# Fitting a nanobody to a gamma-glutamyl-gamma-aminobutyrate hydrolase family protein

Exposed hydrophobic side chains beside carboxylates pose an awkward problem: a binder must cover the first without stranding the second away from water. Such a site lies on our target, a gamma-glutamyl-gamma-aminobutyrate hydrolase family protein from Chloroflexota. All structures and binding effects here come from computation, and none is an experimental result.

Target sequence: MLIGMSMRITENSSYVEYRDSISHDWVNYLNKYDISPLLIPNNLANINQFLNSVDISGIIITGGDSIIHAPTNPNESIYHQRDVTEWDILTIGIKKKLPILGTCRGFQMINKYFGGNITKNISTTYKHTVAHEHQIDLLENPITSGFSNHKSSVNSYHDDGVSILDLSDELNPFATWNNQIIEGLYHPKLPIVGIQWHPERSPNSKDLDEIILRYWMNQCN

Starting nanobody: QVQLVESGGGLVQAGGSLRLSCAASGSIEPILAMGWYRQAPGKQRELVATISRGGLTKYADSVKGRFTISRDNAKNTVYLQMNSLKPEDTAVYYCRHYFIESNRLVSYWGQGTQVTVSS

The two are predicted to dock like this:
């Protein structure tokens, strides 16, 4: 199946050149499920025409970097093109009824799209450790209903997140850390799922990640 | 059944102060977070202030420096101290409390209390 994927913007260190990139971890992960990535550039003049020119079965909004809420200089305006592109991808994807999966930053972008907020500095504010495995609790939900455990260990590579107070009222949580930070969310009517961790980076949550991904893939016709 | 009861609303002159309170009853679960929202006539309900279980606060820009949210965990009560009130603060004020209930994140709303600021 062909899945549209967002990319991060990277800069050449020797001279001014901006590039769109995706981690090999994503391609390796998707290969396990026979998913072909369609990479969506951040500087398309007409993203609607681009997405209408191919039949994609779903969308993945990837992680990496922070969301730039309001750029204050020309350099931030370049990196903000990703935010604008991902917003447009979400708008077009929702209009087309496409399944959407967001990871890490993509999870946060989904929450923001539906009127939620981003919680900054969660490592210092909530003592949420970065780059360590941490335990999550699974809430009642349709995504992991066949998973027998109510707890799992997931990786954590983020300092921005979504507290229960910053979660959009249009979204339902399915996983939390310490009853304070949302780690998994879904839309009750649309085929939209978000997770705050990185399933592509070989976490201890492989069984949980497979259940989540297969739930989402079953909605990709 | 969790019930939220707001009090402390009323009529006040511009520049005055009010203290709202919202007590939760019927819960055996810890309150995870609390917030105050308001709805002026003809407008959508908007966030005013929130406080986490650990005491972290956030405020809408329109009330920063004038309003203070606090909580008393022993009484399951949240307070909103409103100082330097303006006619623009006239609204129905609602409290909201968050819980984990039957393995779901749920929130409850109070019935609202009217705050009217006369010029």
């Amino acid at each position: 199946m062909l899945i549209g994927m967002s990319m991060r913007i990277t800069e050449n260190s020797s001279y001014v050149e901006y590039r769109d990139s995706i981690s090999h971890d994503w391609v390796n992960y998707l290969n396990k499920y026979d998913i072909s990535p369609l990479l969506i550039p951040n500087n398309l003049a007409n993203i609607n025409q681009f997405l209408n020119s191919v039949d994609i079965s779903g969308i993945i909004i990837t992680g990496g970097d922070s969301i730039i809420h309001a750029p204050t200089n020309p350099n931030e305006s370049i990196y903000h093109q990703r935010d604008v592109t991902e917003w447009d991808i979400l708008t077009i994807g929702i209009k087309k009824k496409l399944p959407i999966l967001g990871t890490c930053r993509g999870f946060q972008m989904i929450n923001k799209y539906f009127g939620g907020n981003i919680t900054k500095n969660i490592s210092t504010t909530y003592k949420h450790t970065v780059a360590h495995e941490h335990q999550i609790d699974l809430l009642e939900n349709p995504i992991t209903s066949g998973f027998s455990n109510h707890k799992s260990s997931v990786n954590s590579y983020h300092d921005d997140g979504v507290s229960i107070l910053d979660l959009s009222d249009e979204l339902n949580p399915f996983a939390t850390w310490n009853n304070q930070i949302i780690e998994g969310l879904y839309h009750p009517k649309l085929p939209i799922v978000g997770i705050q961790w990185h399933p592509e980076r070989s976490p201890n949550s492989k069984d949980l990640d497979e259940i989540i991904l297969r739930y989402w893939m079953n909605q990709c016709n | 059944q969790v019930q939220l009861v707001e009090s402390g609303g009323g009529l006040v002159q511009a520049g005055g102060s009010l203290r709202l309170s919202c007590a939760a009853s019927g819960s055996i679960e810890p309150i995870l977070a609390m917030g105050w929202y308001r709805q002026a006539p003809g407008k959508q309900r908007e966030l005013v202030a929130t406080i986490s279980r650990g005491g972290l606060t956030k405020y809408a820009d329109s009330v920063k420096g004038r309003f203070t949210i606090s909580r008393d965990n022993a009484k399951n009560t949240v307070y909103l101290q409103m100082n330097s009130l303006k006619p623009e603060d006239t609204a129905v004020y609602y409290c909201r409390h968050y819980f984990i209930e039957s393995n779901r994140l749920v929130s409850y709303w109070g019935q609202g209390t009217q705050v009217t600021v006369s010029s």

Numbering runs sequentially along each chain, with no antibody scheme. Each variant is made from, and compared with, the parent: the best design so far.

Initially, the binder's Leu32, Ala33, Thr50, Tyr98 and Leu105 gather around the target's Ile164 and Leu165. The binder's Lys58 and Arg96 form salt bridges with the target's Asp166 and Asp169, respectively.

## The Ile164 patch and its surroundings

Problem: What happens with p.Ala33Trp in CDR1 and p.Ile100Asn in CDR3?

Solution: The variant ranks far lower, so the parent stays. Ala33 sits against the target's Ile164 and Leu165, while Ile100 only grazes its Leu139 and Asn179. The variant has no reliable pose. Tryptophan may overfill the alanine's space, but the two mutations cannot be separated.

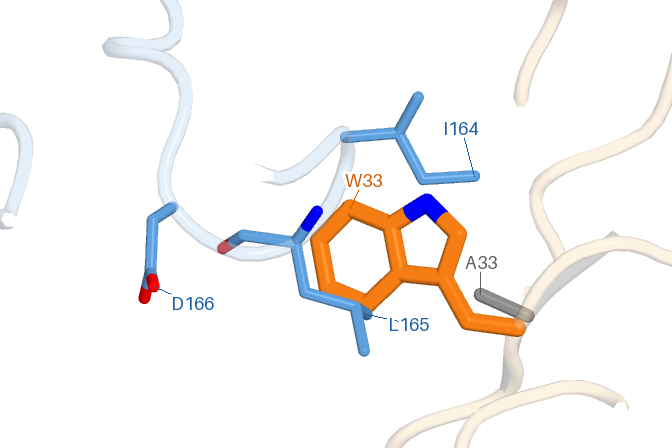
The p.Ala33Trp variant laid onto the parent's pose near Ile164, Leu165 and Asp166, with the old side chain gray, the new one orange and target residues blue. Dashes in these pictures mark polar contacts in a single prediction; the text follows the consensus of the predictions, so the two can differ.

Problem: How does p.Leu105Val, in CDR3, fare alone?

Solution: It is predicted to impair binding severely and is dropped. Leu105 lies against the target's Ile164 and Pro173; with valine, the binder cannot be placed with confidence. The shorter, β-branched side chain probably fails to reach this hydrophobic surface.

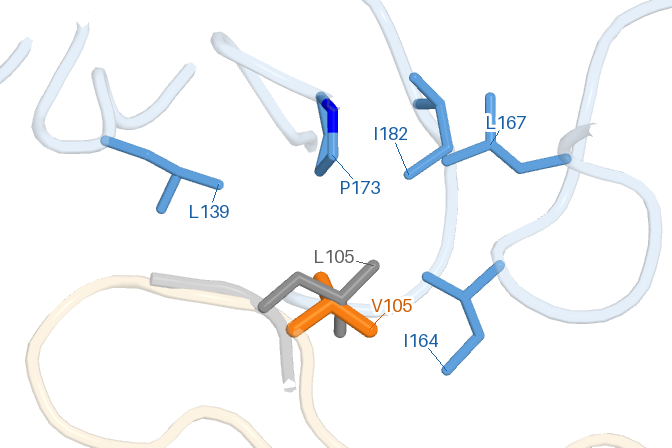
The p.Leu105Val mutation beside the target's Leu139, Ile164, Leu167 and Pro173.

Problem: What comes of p.Leu32Tyr in CDR1 with p.Ile51Phe in CDR2?

Solution: We expect a much weaker binder and keep the parent. Leu32 rests on the target's Ile164 and Asn179, and Ile51 just brushes its Leu165. No dependable complex emerges. Either ring might crowd the interface or distort its own loop.

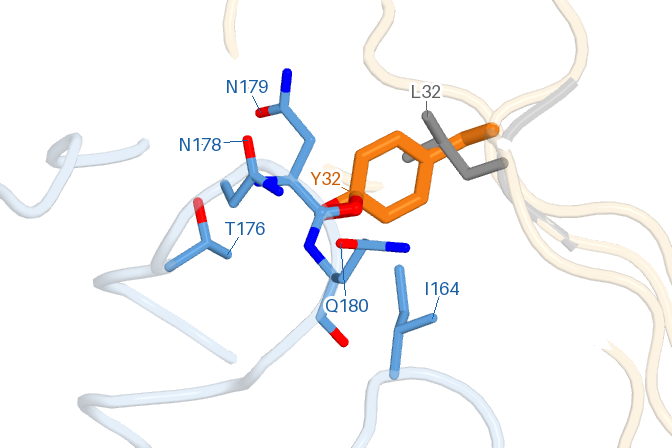
The p.Leu32Tyr mutation near the target's Ile164, Asn178, Asn179 and Gln180.

## The loop at Glu140

Problem: What do p.Asn103Gly and p.Leu105Tyr do to CDR3?

Solution: Together they rank far below the parent, which stays. Asn103 hydrogen-bonds to the target's Leu138 backbone, touches its Leu139 and pairs backbone to backbone with its Glu140. The variant changes both this attachment and the Leu105 contact, and its pose is uncertain. Neither mutation can be blamed individually.

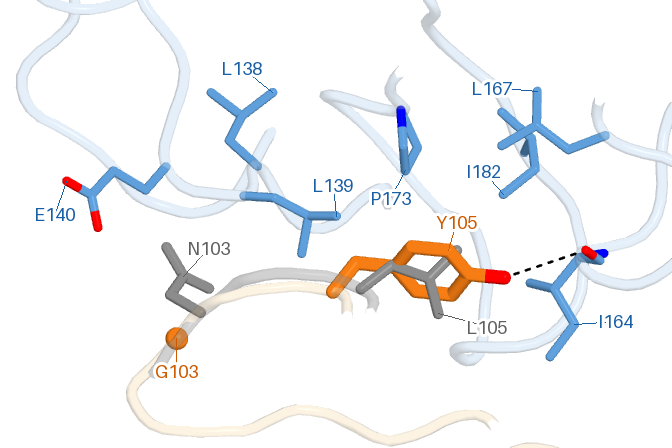
The p.Leu105Tyr and p.Asn103Gly mutations with the target's Leu138, Leu139, Glu140, Ile164 and Pro173.

Problem: And p.Asn103Arg by itself?

Solution: This is predicted to improve binding and becomes the parent. Arg103 keeps the asparagine's contacts, adding a salt bridge to the target's Glu140 and hydrogen bonds to its His150 and Leu139 backbone. The binder's Ile100 also settles against the target's Leu139 and Asn179. A long, positive hydrogen-bond donor seems well suited to a loop offering backbone carbonyls and a carboxylate.

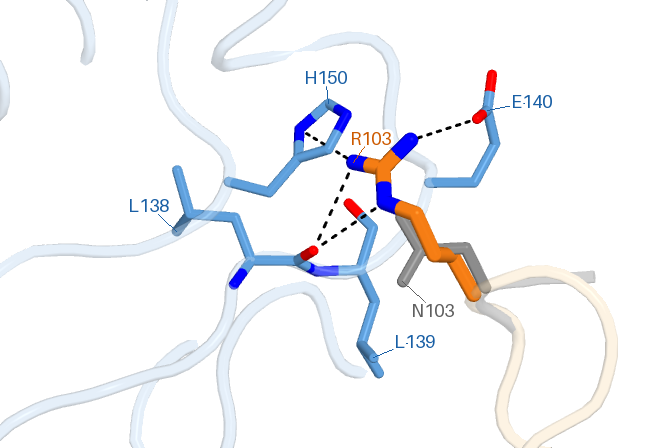
The p.Asn103Arg mutation among the target's Leu138, Leu139, Glu140 and His150.

## From Tyr126 to Asp169, and the rim

Problem: How does the complex respond to p.Ser52Asp in CDR2 and p.Tyr98Arg in CDR3?

Solution: The variant ranks higher, and both mutations carry forward. Where Ser52 hardly meets the target, Asp52 hydrogen-bonds to its Tyr126. Arg98 retains the tyrosine's contact with the target's Ile164 and Leu165, while its tip reaches Asp169 and the backbones of Ile164 and Leu167. The binder's Leu32 loses its contacts. Both new residues add polar interactions, so the credit remains unassigned.

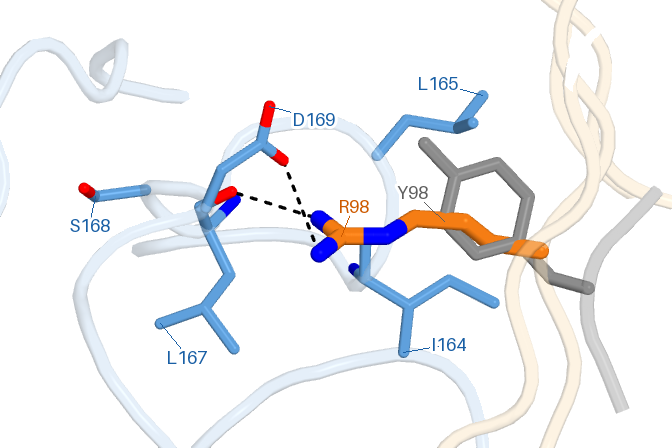
The p.Tyr98Arg mutation beside the target's Ile164, Leu165, Leu167 and Asp169.

Problem: What follows from p.Gly54Leu in CDR2 and p.Phe99Val in CDR3?

Solution: Predicted binding is about the same, so the parent stays. Gly54 only skims the target's Gln180, whereas Leu54 leans on its Thr125 and Tyr126. Position 99 stays marginal to the target's Ile164. The binder's Thr50 and Asp52 lose some packing, perhaps offsetting the gain.

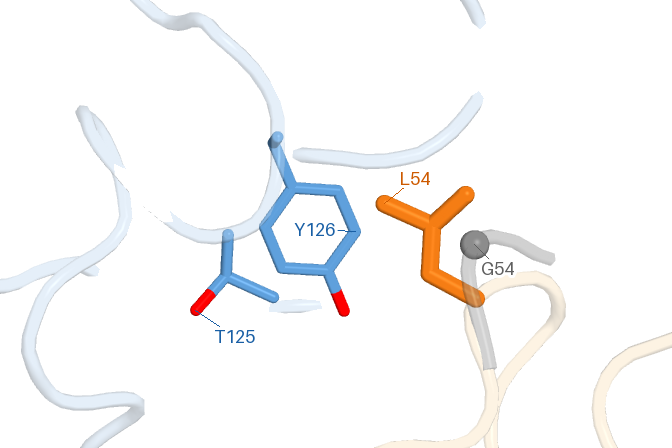
The p.Gly54Leu mutation near the target's Thr125 and Tyr126.

Problem: What is the effect of p.Pro30Ile in CDR1?

Solution: It ranks level with the parent and is not kept. Pro30 has no lasting contact; Ile30 reaches the target's Asn179, and the binder's Leu32 regains its contacts. However, the binder's Ala33 and Thr50 slip off the target's Leu165, and Arg98 loses its bond to the Ile164 backbone. This looks like an even trade.

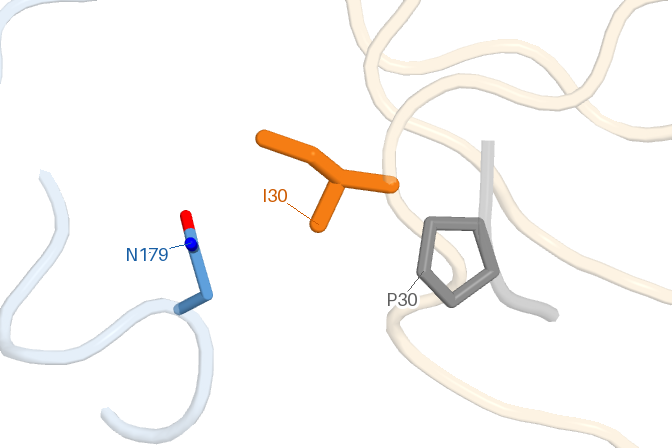
The p.Pro30Ile mutation beside the target's Asn179, with the parent laid onto the new pose.

Problem: Where does p.Arg98Ala, in CDR3, leave the design?

Solution: Predicted binding hardly changes, and the parent stays. Alanine gives up the arginine's hydrogen bonds, its salt bridge and most of its packing. Framework residues may compensate: the binder's Arg45 pairs with the target's Asp169, while Gln44 and Leu47 meet the target's Phe114 and Asn117. For all its contacts, Arg98 appears dispensable in this parent.

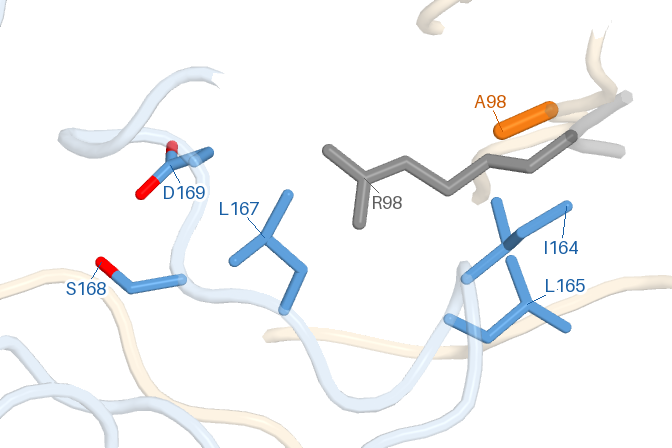
The p.Arg98Ala mutation with the target's Ile164, Leu165, Leu167 and Asp169.

Problem: What about p.Ser102Arg, also in CDR3?

Solution: The ranking is essentially unchanged, and the parent remains. Serine and arginine alike scarcely touch the target's Glu140. A positive charge near an acid presumably offers little unless the two actually pair.

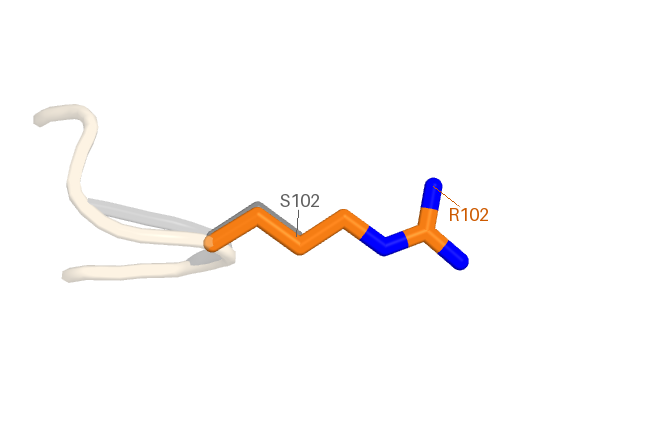
The p.Ser102Arg mutation, with no target residue close enough to be drawn.

## Pro173 and the neighboring helix

Problem: How does p.Pro30Ile in CDR1 fare alongside p.Leu105Phe in CDR3?

Solution: The variant is expected to be a stronger binder and becomes the parent. Ile30 again meets the target's Asn179. Phe105 lies on its Pro173, giving up the leucine's contact with Ile164. The binder's Leu32 re-engages and its Tyr37 hydrogen-bonds to the target's Asp169, though Ala33, Asp52 and Arg98 lose some packing.

Since p.Pro30Ile alone is neutral in the same parent, Phe105 probably makes the difference, possibly in concert with it. Aromatic faces often stack well against proline.

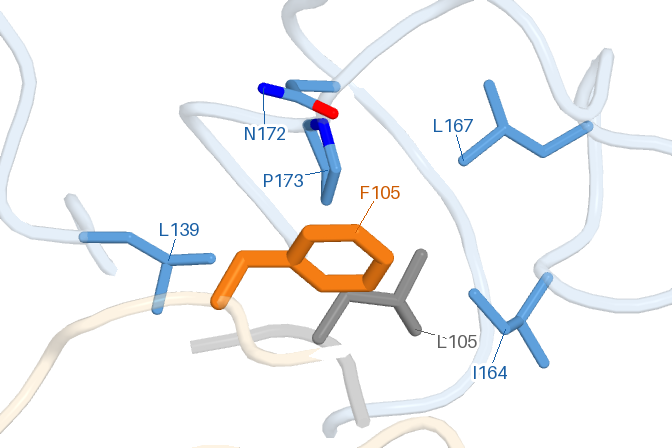
The p.Leu105Phe mutation near the target's Ile164, Leu167, Asn172 and Pro173.

Problem: What does the CDR3 reversion p.Arg98Tyr do now?

Solution: It ranks lower, so Arg98 stays. Tyrosine covers the target's Ile164 and Leu165 but lacks the arginine's hydrogen bond to the Ile164 backbone. The binder's Tyr37 also leaves the target's Asp169, and Ala33 leaves Ile164, despite gains at Arg103 and Phe105. Because alanine is tolerated in the previous parent, the ring may be disturbing its neighbors.

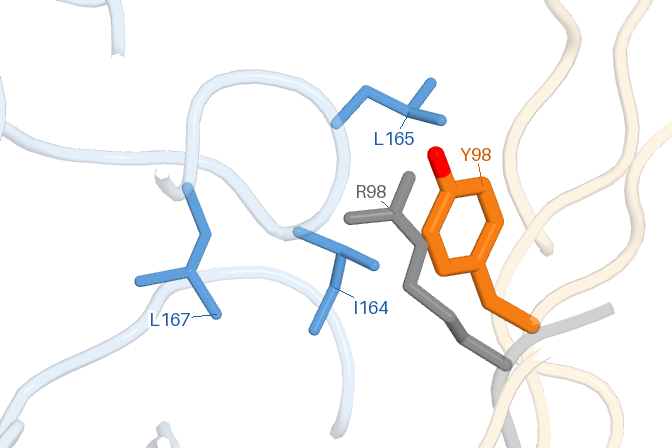
The p.Arg98Tyr mutation beside the target's Ile164, Leu165 and Leu167.

## The flanks at Asp166, Glu140 and Gln180

Problem: What results from p.Lys58Glu in CDR2 with p.Ile100Glu in CDR3?

Solution: A large loss of binding is predicted, and the parent stays. Lys58 touches the target's Leu165 and pairs with its Asp166; Glu58 meets only Thr125. Glu100 loses the isoleucine's hold on the target's Leu139. The pose shifts, and the binder's Tyr37 leaves the target's Asp169. Repulsion from this acidic surface is plausible, although neither mutation is isolated.

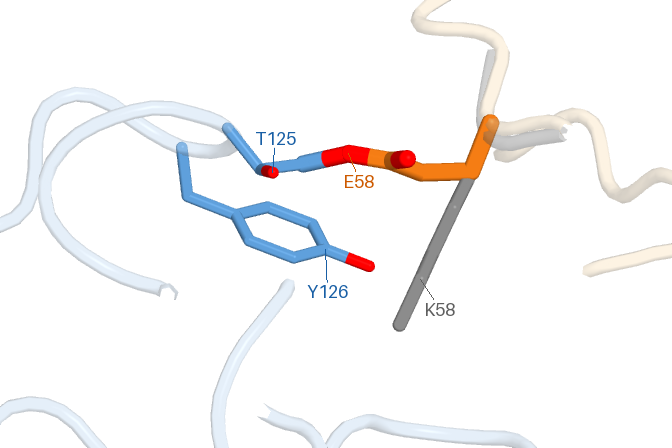
The p.Lys58Glu mutation near the target's Thr125 and Tyr126, with the parent laid onto the new pose.

Problem: How do p.Arg53Ser in CDR2 and p.Phe105Tyr in CDR3 compare with the parent?

Solution: They rank about equally with it and are left behind. Ser53 gives up most of the arginine's contact with the target's Asn179 and Gln180. Tyr105 keeps the target's Pro173 and adds Asn172. Tyrosine can therefore fit, hinting that the earlier loss with p.Leu105Tyr involves Gly103 or the different parent.

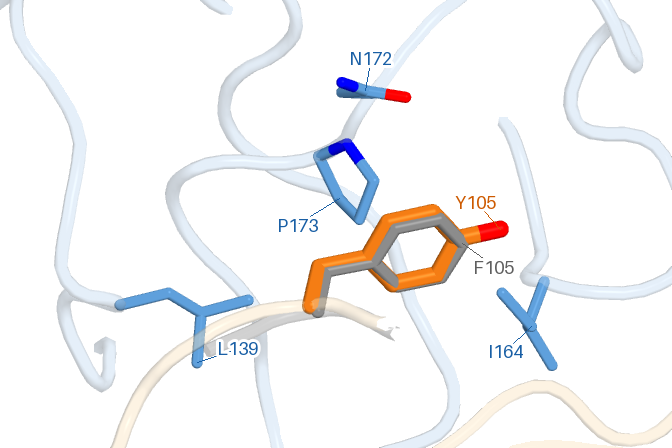
The p.Phe105Tyr mutation with the target's Leu139, Ile164, Asn172 and Pro173.

Problem: What happens with p.Thr57Ile in CDR2 and p.Arg103Gly in CDR3?

Solution: The variant is expected to be a weaker binder and is set aside. Position 57 remains at the fringe of the target's Leu165. Gly103 keeps the backbone pairing with the target's Glu140 but loses the arginine's packing and its bonds to Leu138 and His150. That makes glycine the likelier cause.

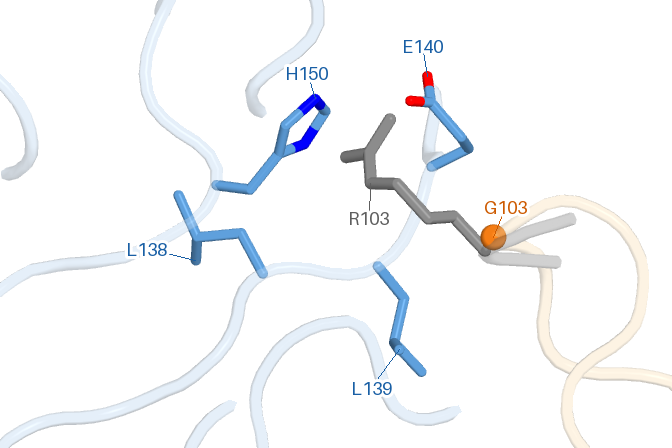
The p.Arg103Gly mutation beside the target's Leu138, Leu139, Glu140 and His150.

Problem: What comes of p.Ile30Ala in CDR1 with p.Gly54Gln in CDR2?

Solution: The pair is predicted to impair binding, so the parent stays. Ala30 largely withdraws from the target's Asn179, and Gln54, like glycine, hardly reaches its Gln180. The binder's Asp52 and Arg53 lose their contacts with that glutamine, while Phe105 gains the target's Ile164. Loosening along this edge may explain the result, with either mutation responsible.

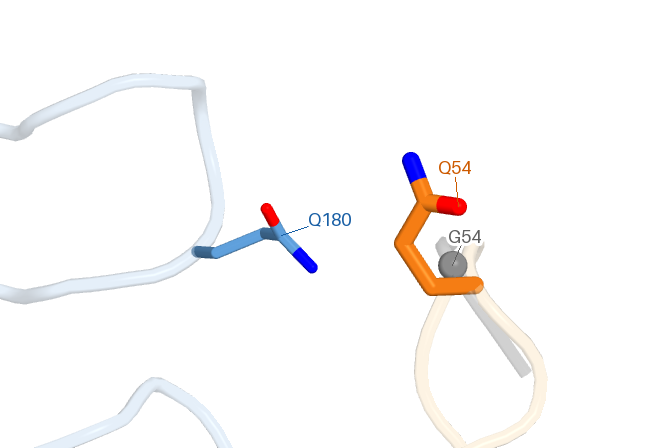
The p.Gly54Gln mutation near the target's Gln180.

## The whole interface

The best design carries p.Pro30Ile, p.Ser52Asp, p.Tyr98Arg, p.Asn103Arg and p.Leu105Phe. It ranks far above the starting nanobody, and its interface is predicted with confidence.

Final sequence: QVQLVESGGGLVQAGGSLRLSCAASGSIEIILAMGWYRQAPGKQRELVATIDRGGLTKYADSVKGRFTISRDNAKNTVYLQMNSLKPEDTAVYYCRHRFIESRRFVSYWGQGTQVTVSS

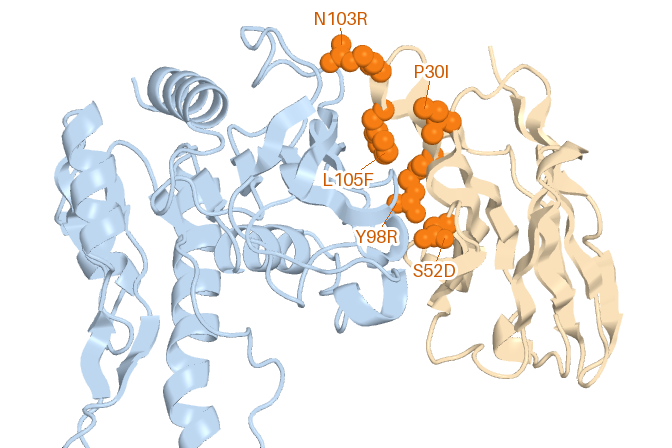
The final complex, with the target pale blue, the binder pale orange and side chains that differ from the start as orange spheres.

The predictions favor modestly sized side chains over the target's Ile164 and Leu165, supplied by the binder's Leu32, Ala33 and Thr50, and an aromatic ring at binder position 105 against the target's Pro173. The binder's Ile100 covers the target's Leu139, while Ile30 and Asp52 meet its Asn179 and Gln180.

Around these, they favor positive partners for the target's acids: Lys58 for Asp166, Arg96 (helped by neutral Tyr37) for Asp169, and Arg104 for Glu140. The clearest single gain is the binder's Arg103, which engages the target's Glu140 loop and His150. At binder position 98, arginine is preferred to tyrosine but may not be essential.

They disfavor valine at binder position 105 and, on evidence from paired mutations only, glycine at 103, large rings at 32 or 33, glutamate at 58 and polar residues at 100. Extra contact at the rim brings no predicted benefit when it costs packing elsewhere.